# Engineering an antibody Fv against a bacterial structural protein

Target, a bacterial structural protein: MENSQFTDRSLPRGIRNNNPGNIEKTGDAWQGLASVQPDSRFFTFSDPVYGVRALAKIIRNYRDRYGINTVQGIINRWAPPIENNTGAYVQAVASAVGVGPTEPLTWDAGQLRALVSSIIHHENGQQPYSMALIDDGISRAGWA

Starting Fv, with each chain numbered sequentially: VH: QVQLVQSGAELKKPGSSVKVSCKASGYIYNVPYLNWVKQAPGQGLEWIGRIDPVIDEAHYNQDFKDKATLTVDKSTNTAYMELSSLRSEDTAVYYCARAVKTIIVDWGQGTLVTVSS VL: DIQMTQSPSTLSASVGDRVTITCKASENIENDLSWYQQKPGKAPKLLIYGVSNRATGVPSRFSGSGSGTDFTLTISSLQPDDFATYYCGQISYNGNTFGQGTKVEVK

Co-folded model of the target and the binder:
């Protein structure tokens, strides 16, 4: 089933694609990918909950595979600098989570919600999803 | 600052193979794809492929999937491109390149591979 | 596959000239376009990314514009250091595709 949202260029690209983390296409298979993939660079998910799940799953993999446990570590891997502007991204997310950039995360539900929500906001210029949807995506990524 | 240092020039005979290395240094928290690009003498840029250094998974331009093999050695932070069954049209400068969000940002200095009898 | 077509292939210009190079994509690529500068014997260098964002250290005389399928690199007043070959490049799932290049040479 075609979703007219996927062609609505008035929406931010990540919101249009139900991929609020702007996860780039690779050889990876993701749960909840839409049957059509209209964006030439980024995955399209059938529902935003699957896009949030994918974002939360990548963050979980950072912790579990690489021992990354700080906002600075996460964002430097998520959005590596082309120039020096990754520092502003790190500061915005750290402020939203309520931690120092290099302060170890406790990974409680509040921190996870703030972390995911602030990344979505930075990537898209807005965070349009309910907290219930954010929490659902985090739970589906195996955090709960 | 990221630096990509490639192995030196190679002179090869037709039918042989060559393995070009690309050692990355100076990066902090990059998870870039490492890309390889061909530039034949006097010609433009042609994308060969990229490799995800975390999972050792490569994606190839269809024109190169039977020519090039991309690998990575995580312990030395060194990527490799092997070209097989060399022919004269494989003579080129080969670049490794780091991408950020698939935008190519840093280029190695290039490795000239010359194939002649 | 997405094809990138640059024009012109070669451009003769004098110092002080306004130089315009175009790049056309075979399908809509949003803003997924970069420009690279390459001088003889050197690796390419990122000049502009995301259509219009200058990389660090790139002089303000370089600007990029366009969207979708039609893109332009402009050098407002050509300097001696600007004689080089310029490439556009796009990004997609199946990798990067480059235009064939535009050599800017002294008139």
């Amino acid at each position: 089933m075609e979703n007219s949202q996927f062609t609505d260029r008035s929406l931010p690209r990540g919101i249009r694609n139900n991929n609020p983390g702007n996860i780039e296409k690779t050889g990876d298979a993701w749960q909840g990918l839409a049957s059509v993939q209209p964006d030439s660079r980024f995955f399209t998910f059938s529902d935003p909950v699957y896009g949030v799940r994918a974002l939360a799953k990548i963050i979980r993999n950072y912790r579990d595979r690489y021992g990354i446990n700080t906002v600075q570590g996460i964002i430097n891997r998520w959005a590596p600098p082309i120039e020096n502007n990754t520092g502003a991204y790190v500061q915005a997310v750290a402020s939203a989570v309520g931690v120092g950039p290099t302060e170890p995360l406790t990974w409680d539900a509040g921190q996870l919600r703030a972390l995911v929500s602030s990344i979505i906001h930075h990537e898209n210029g807005q965070q349009p999803y309910s907290m219930a949807l954010i929490d659902d995506g985090i739970s589906r990524a195996g955090w709960a | 600052q990221v630096q990509l240092v490639q192995s030196g020039a190679e002179l090869k005979k037709p039918g042989s193979s060559v393995k070009v290395s690309c050692k990355a240094s100076g990066y902090i928290y990059n998870v870039p794809y490492l890309n390889w690009v061909k530039q034949a003498p006097g010609q433009g840029l042609e994308w060969i492929g990229r490799i995800d250094p975390v999972i050792d998974e490569a994606h190839y331009n269809q024109d190169f999937k039977d020519k090039a093999t991309l690998t990575v050695d995580k312990s030395t932070n060194t990527a490799y491109m092997e070209l097989s069954s060399l022919r004269s049209e494989d003579t080129a400068v080969y670049y490794c390149a780091r991408a950020v969000k698939t935008i190519i940002v840093d280029w190695g200095q290039g490795t000239l591979v010359t194939v002649s009898s | 596959d997405i094809q990138m077509t640059q024009s012109p292939s070669t451009l003769s210009a004098s110092v002080g000239d306004r130089v315009t190079i175009t790049c056309k994509a075979s399908e809509n690529i949003e803003n997924d376009l970069s420009w690279y500068q390459q001088k003889p014997g050197k690796a390419p260098k990122l000049l502009i990314y995301g259509v219009s964002n200058r990389a660090t250290g790139v002089p303000s005389r370089f600007s990029g514009s366009g969207s979708g399928t039609d893109f332009t690199l402009t050098i407002s007043s050509l300097q001696p250091d600007d004689f080089a070959t310029y490439y556009c490049g796009q990004i997609s799932y199946n990798g990067n595709t480059f235009g064939q290049g535009t050599k800017v040479e002294v008139k």

All structures and outcomes here are computed rather than measured, so real binding may differ.

## Polar contacts of CDR-L1 and CDR-H3

The first variant combines heavy-chain p.Tyr29Glu/p.Thr102Gly with light-chain p.Glu30Ser. In the starting template, Tyr29 rests against target Asn76, Thr102 hydrogen-bonds to target Glu24 and Arg41, and Glu30 forms salt bridges with target Arg9 and Arg16. Against the target, this form is predicted to perform worse than the template. No reliable complex emerges, though the lost charge pairing may contribute.

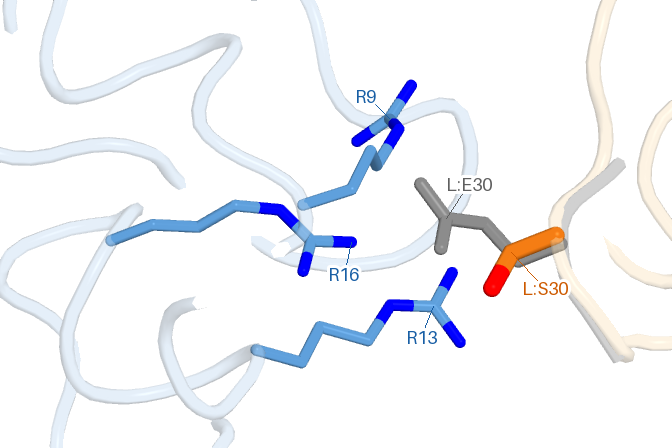
Light-chain p.Glu30Ser, with the old side chain gray, the new one orange, and target Arg9, Arg13 and Arg16 blue. Each close-up shows one of several predicted models, with close polar atoms joined by dashes; the text follows the consensus of the predictions, so the two can differ.

Heavy-chain p.Tyr29Phe/p.Val31Thr with light-chain p.Glu30Tyr revisits Tyr29 and Glu30 and alters a valine that grazes target Arg77. Of the two, template and variant, the better predicted binder is the template, by far. The variant's placement is uncertain, but neutral tyrosine plausibly suits the target's arginines less than glutamate does.

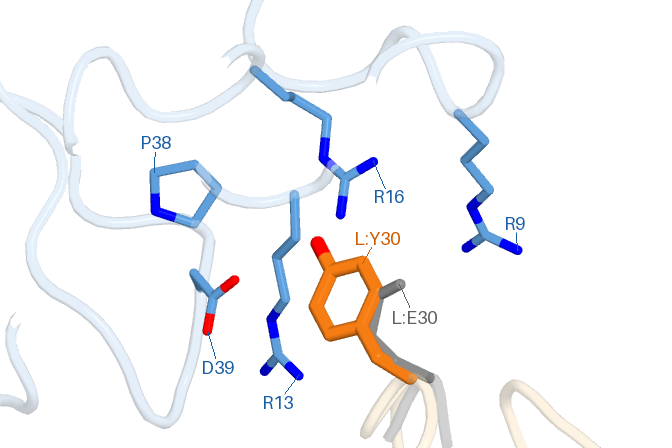
Light-chain p.Glu30Tyr beside target Arg9, Arg13, Arg16 and Asp39.

Heavy-chain p.Thr102Ile removes the threonine hydroxyl, while light-chain p.Asp32His/p.Tyr49Lys replaces an aspartate paired with target Arg13 and Arg41 and a ring lying against target Ile82. Next to the template, this variant is expected to bind far worse. Without a dependable structure, no single mutation can be blamed.

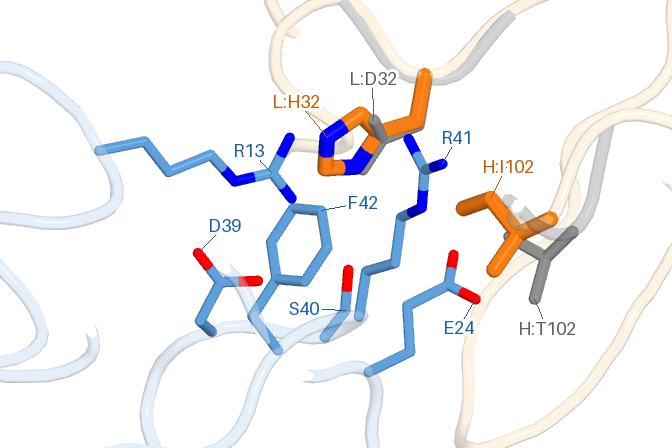
Heavy-chain p.Thr102Ile and light-chain p.Asp32His, overlaid on the template's pose near target Arg13, Glu24 and Arg41.

Heavy-chain p.Tyr33Trp enlarges a ring touching target Thr26, and light-chain p.Glu30Gly removes the arginine-facing glutamate. If these mutations were made, predicted binding would be severely compromised. The new contacts cannot be assigned, but the missing charge is again a suspect.

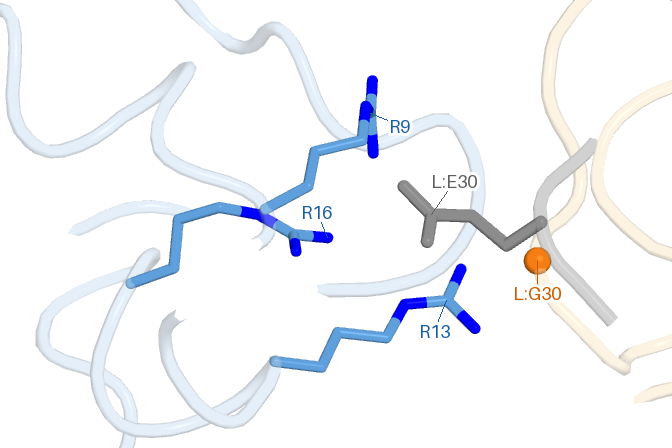
Light-chain p.Glu30Gly, overlaid on the template's pose near target Arg9, Arg13 and Arg16.

## The CDR-H2 and CDR-L3 surfaces

Heavy-chain p.Val54Leu/p.Thr102Gly changes a valine against target Tyr66 and the threonine bonded to target Glu24 and Arg41. The computed result is tighter binding, and this variant becomes the template. Leu54 reaches target Arg77 as well as Tyr66, while Gly102 gives up the hydrogen bonds. Added packing or backbone freedom may outweigh that loss.

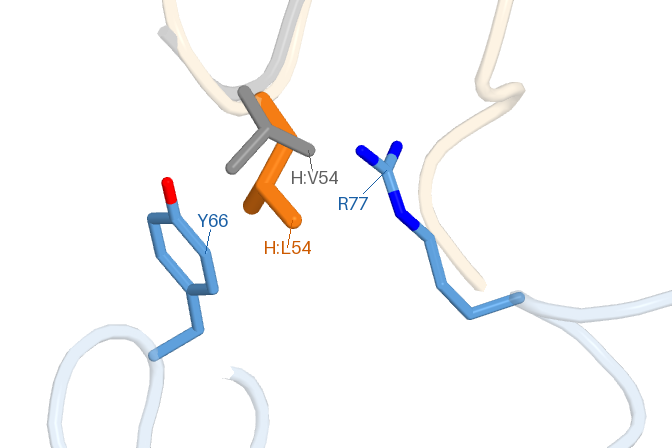
Heavy-chain p.Val54Leu near target Tyr66 and Arg77, with the old binder overlaid on the new pose.

Heavy-chain p.Ile55Lys alters a residue brushing target Tyr66, and light-chain p.Glu30Ser removes the partner of target Arg9 and Arg16. This form is predicted to perform far worse than the template. Lys55 pairs with target Asp28, but Ser30 manages only a hydrogen bond to target Arg9, and light-chain Thr56 loses its bonds to target Glu83. The new ion pair apparently cannot repay these losses.

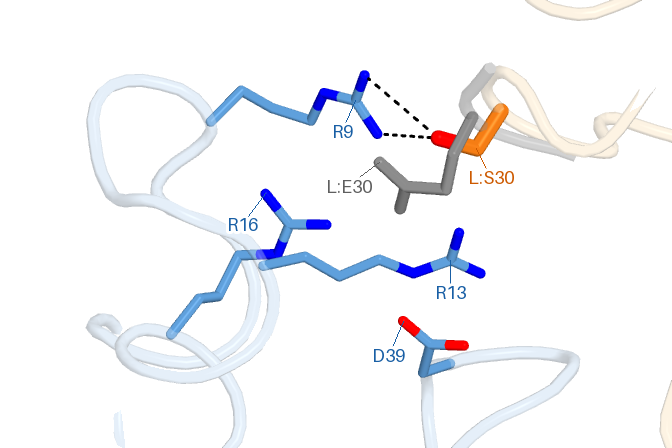
Light-chain p.Glu30Ser with target Arg9, Arg13, Arg16 and Asp39.

Heavy-chain p.Asn30Ile with light-chain p.Ser92Tyr/p.Asn94Phe replaces asparagines lacking stable contacts and a serine that skims target Ser40 and Arg41. Of the two designs, the better predicted binder is the variant, which becomes the template. Tyr92 lies against target Arg13 and Ser40 and hydrogen-bonds to the target backbone at Pro38 and Arg41, while light-chain Glu30 gains a salt bridge to target Arg13. Ile30 only grazes target Arg77 and Phe94 finds no partner, so Tyr92 is the likeliest contributor, although it is not tested alone.

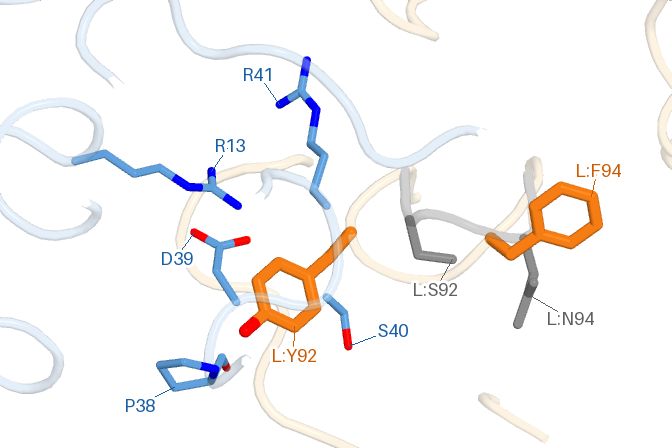
Light-chain p.Ser92Tyr/p.Asn94Phe with target Arg13 and Pro38 through Arg41.

Heavy-chain p.Leu54Phe/p.Arg98Tyr comes with light-chain p.Tyr93Met. Leu54 contacts target Tyr66 and Arg77, Arg98 bonds to the backbone of target Pro81, and Tyr93 touches target Ser40. Next to the template, the variant is modelled to bind far worse. Phe54 keeps only its packing with target Tyr66, Tyr98 disengages, and Met93 meets target Thr26 instead. Any of these changes could be responsible.

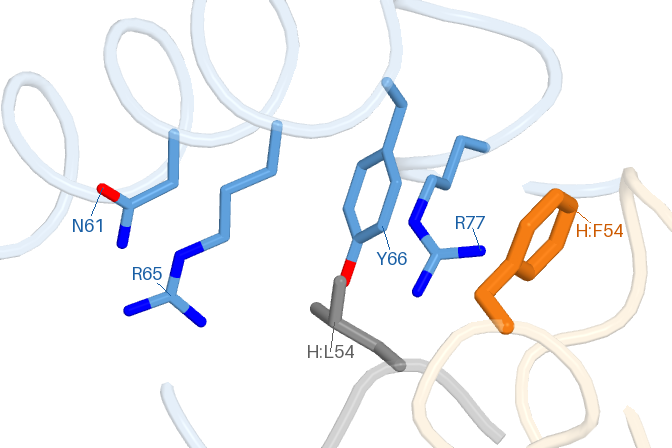
Heavy-chain p.Leu54Phe among target Asn61, Arg65, Tyr66 and Arg77.

Heavy-chain p.Ile30Gln/p.Tyr33His changes residues lightly touching target Arg77 and Thr26, and light-chain p.Tyr92Asn removes the ring beside target Arg13 and Ser40. With these mutations, binding is expected to be badly compromised. The Fv shifts, and although Gln30 bonds to the backbone of target Asn76, Asn92 holds no lasting contact. Asparagine is probably too short to stand in for tyrosine.

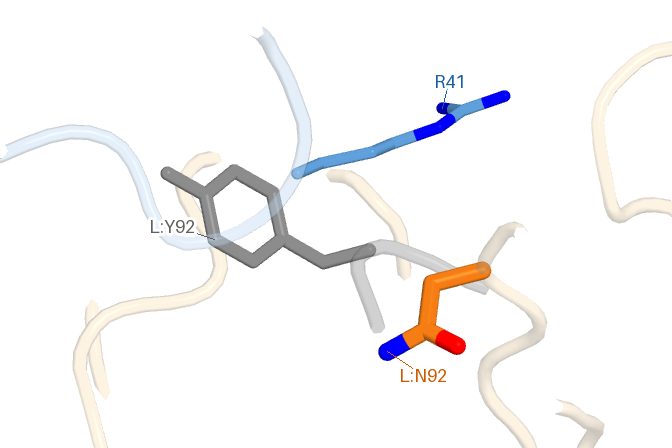
Light-chain p.Tyr92Asn near target Arg41, with the old binder overlaid on the new pose.

## Around target Arg41 and the Ala79 to Glu83 loop

Heavy-chain p.Lys101Arg is paired with light-chain p.Ala55Leu. Lys101 touches target Trp78, pairs with target Glu123 and bonds through its backbone to target Arg41, whereas Ala55 has no stable partner. The computation gives tighter binding, making this variant the template. Arg101 keeps the polar contacts and settles against target Ala79. Leu55 meets target Glu83, to which light-chain Thr56 regains a backbone hydrogen bond. Either mutation may improve the fit along this loop.

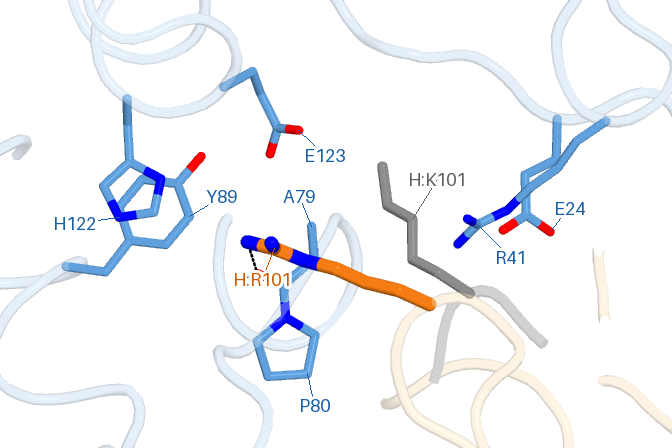
Heavy-chain p.Lys101Arg with target Arg41, Ala79 and Glu123.

Heavy-chain p.Ile55Tyr alters a contact with target Tyr66, and light-chain p.Tyr92Gln replaces the residue spanning target Arg13 and Pro38 through Arg41. This form is predicted to perform far worse than the template. The Fv moves and Tyr55 adds contact with target Arg77, but Gln92 retains only a bond to the backbone of target Ser40. This again suggests that the ring at position 92 matters.

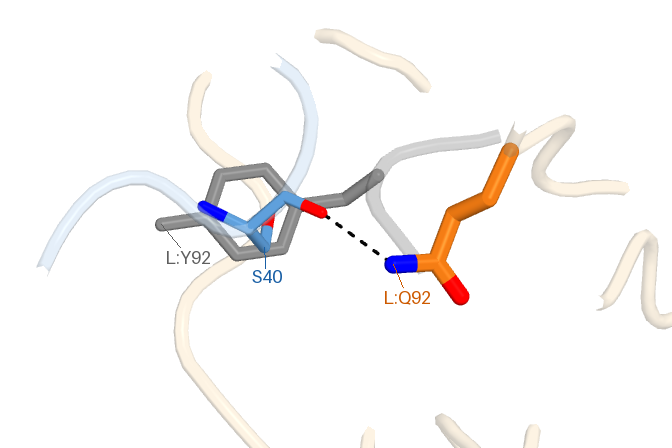
Light-chain p.Tyr92Gln near target Ser40, with the old binder overlaid on the new pose.

Heavy-chain p.Tyr29Glu changes a residue now without a steady partner, and light-chain p.Ile91Ala trims one pressed against target Arg41. Of template and variant, neither is the clearly better predicted binder, so the template stays. The Ala91 backbone bonds to target Arg41 and heavy-chain Arg50 pairs with target Glu24, while heavy-chain Arg101 loses its polar contacts. Gains and losses seem to cancel.

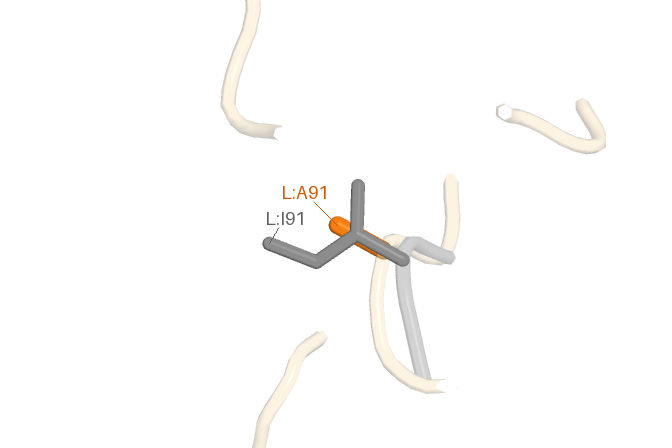
Light-chain p.Ile91Ala, with the old binder overlaid on the new pose and no target residue near enough to draw.

In heavy-chain p.Pro32Asn/p.Asp56Ala/p.Arg101Lys, the original proline rests on target Arg77, the aspartate has no stable contact, and the arginine engages target Arg41, Ala79 and Glu123. Next to the template, the variant is expected to bind far worse. Asn32 only brushes target Arg77 and Pro80, yet Lys101 preserves the arginine's interactions. The contacts do not explain so large a decline.

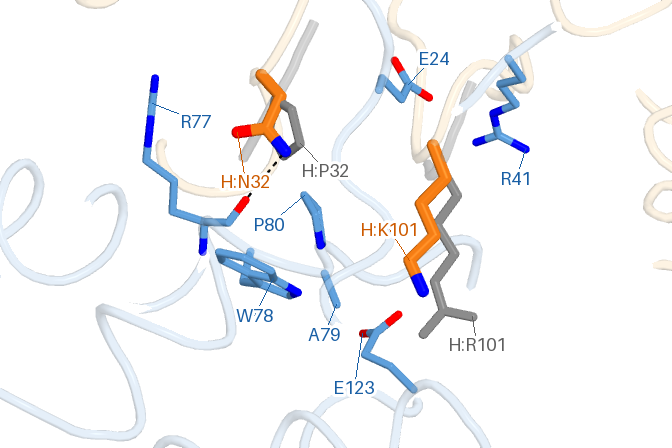
Heavy-chain p.Pro32Asn/p.Arg101Lys with target Arg41, Arg77, Ala79, Pro80 and Glu123.

Heavy-chain p.Pro32Asn/p.Arg101Lys next joins light-chain p.Ile91Ala, changing the respective partners of target Arg77, Glu123 and Arg41. If these mutations were made, predicted binding would be essentially untouched, and the template is kept. Lys101 still pairs with target Glu123, while light-chain Asp32 loses its bridge to target Arg13. Bonds from Ala91 to target Arg41 and from heavy-chain Arg50 to target Glu24 may compensate.

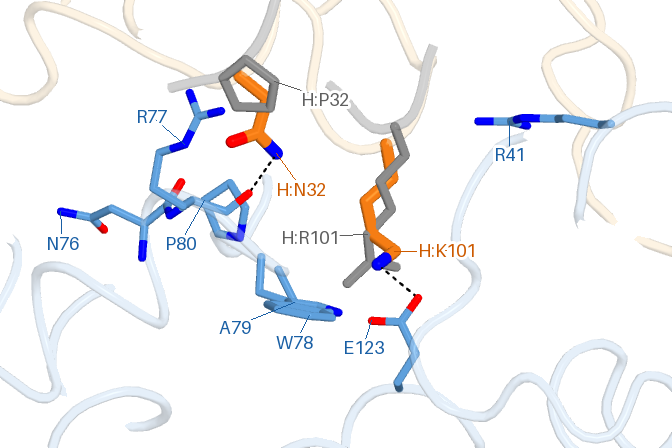
Heavy-chain p.Pro32Asn/p.Arg101Lys with target Arg41, Asn76 through Pro80, and Glu123.

Heavy-chain p.Arg101Lys with light-chain p.Tyr49Thr changes the partner of target Glu123 and the framework ring against target Ile82. The computed result is weaker binding. Lys101 keeps its polar contacts but leaves target Ala79, and Thr49 scarcely reaches target Ile82. Thinner packing along this loop is a plausible cause.

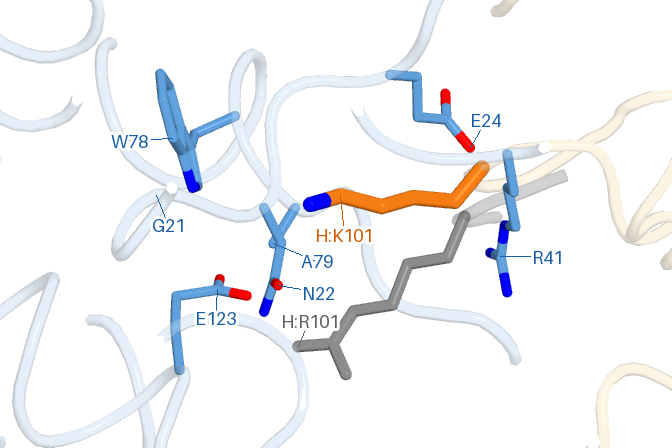
Heavy-chain p.Arg101Lys with target Arg41, Trp78, Ala79 and Glu123.

Heavy-chain p.Pro32Asn with light-chain p.Ile91Ala/p.Asn96Ala alters the residues against target Arg77 and Arg41, plus an unengaged asparagine. This form is predicted to perform on a par with the template, which is retained. Asn32 meets target Pro80, Ala91 bonds to target Arg41, and heavy-chain Arg50 again pairs with target Glu24. These gains may offset the polar contacts lost by heavy-chain Arg101.

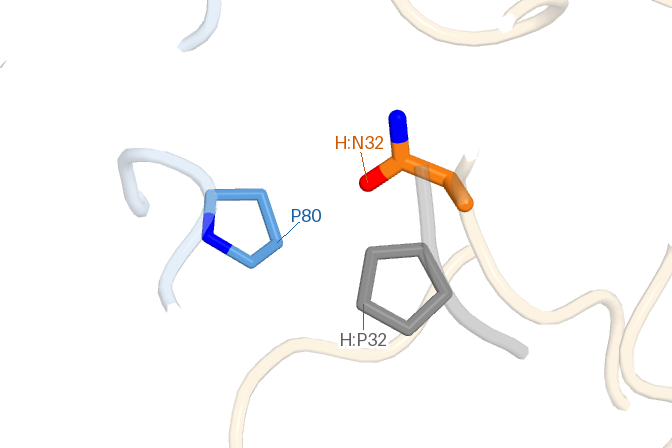
Heavy-chain p.Pro32Asn near target Pro80, with the old binder overlaid on the new pose.

## The whole interface

The best design carries heavy-chain p.Asn30Ile/p.Val54Leu/p.Lys101Arg/p.Thr102Gly and light-chain p.Ala55Leu/p.Ser92Tyr/p.Asn94Phe. It is predicted to bind far better than the starting Fv, with moderate confidence in the modelled interface.

Final Fv: VH: QVQLVQSGAELKKPGSSVKVSCKASGYIYIVPYLNWVKQAPGQGLEWIGRIDPLIDEAHYNQDFKDKATLTVDKSTNTAYMELSSLRSEDTAVYYCARAVRGIIVDWGQGTLVTVSS VL: DIQMTQSPSTLSASVGDRVTITCKASENIENDLSWYQQKPGKAPKLLIYGVSNRLTGVPSRFSGSGSGTDFTLTISSLQPDDFATYYCGQIYYFGNTFGQGTKVEVK

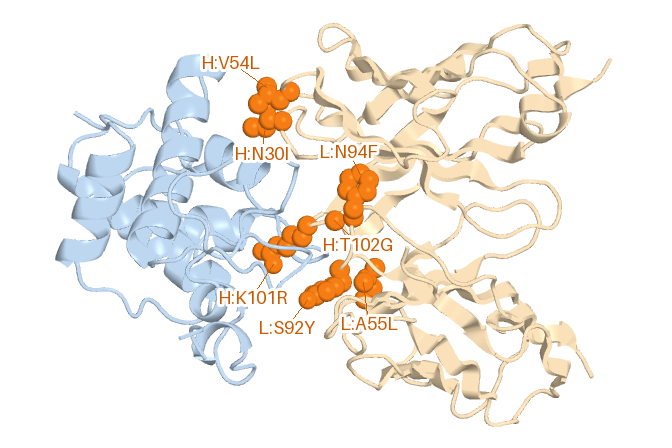
The final complex, with the target pale blue, the binder pale orange and the mutated side chains as orange spheres.

The predictions favor acidic light-chain residues 30 and 32 facing the target's arginines, and tyrosine at light-chain 92 along target Pro38 through Arg41. They also favor hydrophobic cover: heavy-chain Leu54 and Ile55 on target Tyr66, and light-chain Tyr49 and Leu55 on target Ile82 and Glu83. A basic heavy-chain residue 101, arginine in the best design, complements target Glu123, although variants with light-chain Ala91 can trade that pairing for others. Heavy-chain 102 can do without a side chain.

Since every variant combines mutations, these preferences remain inferences. The changes to avoid appear to be neutralizing the light-chain acids, shrinking light-chain Tyr49 or Tyr92, and placing aromatic rings at heavy-chain 54 or 55.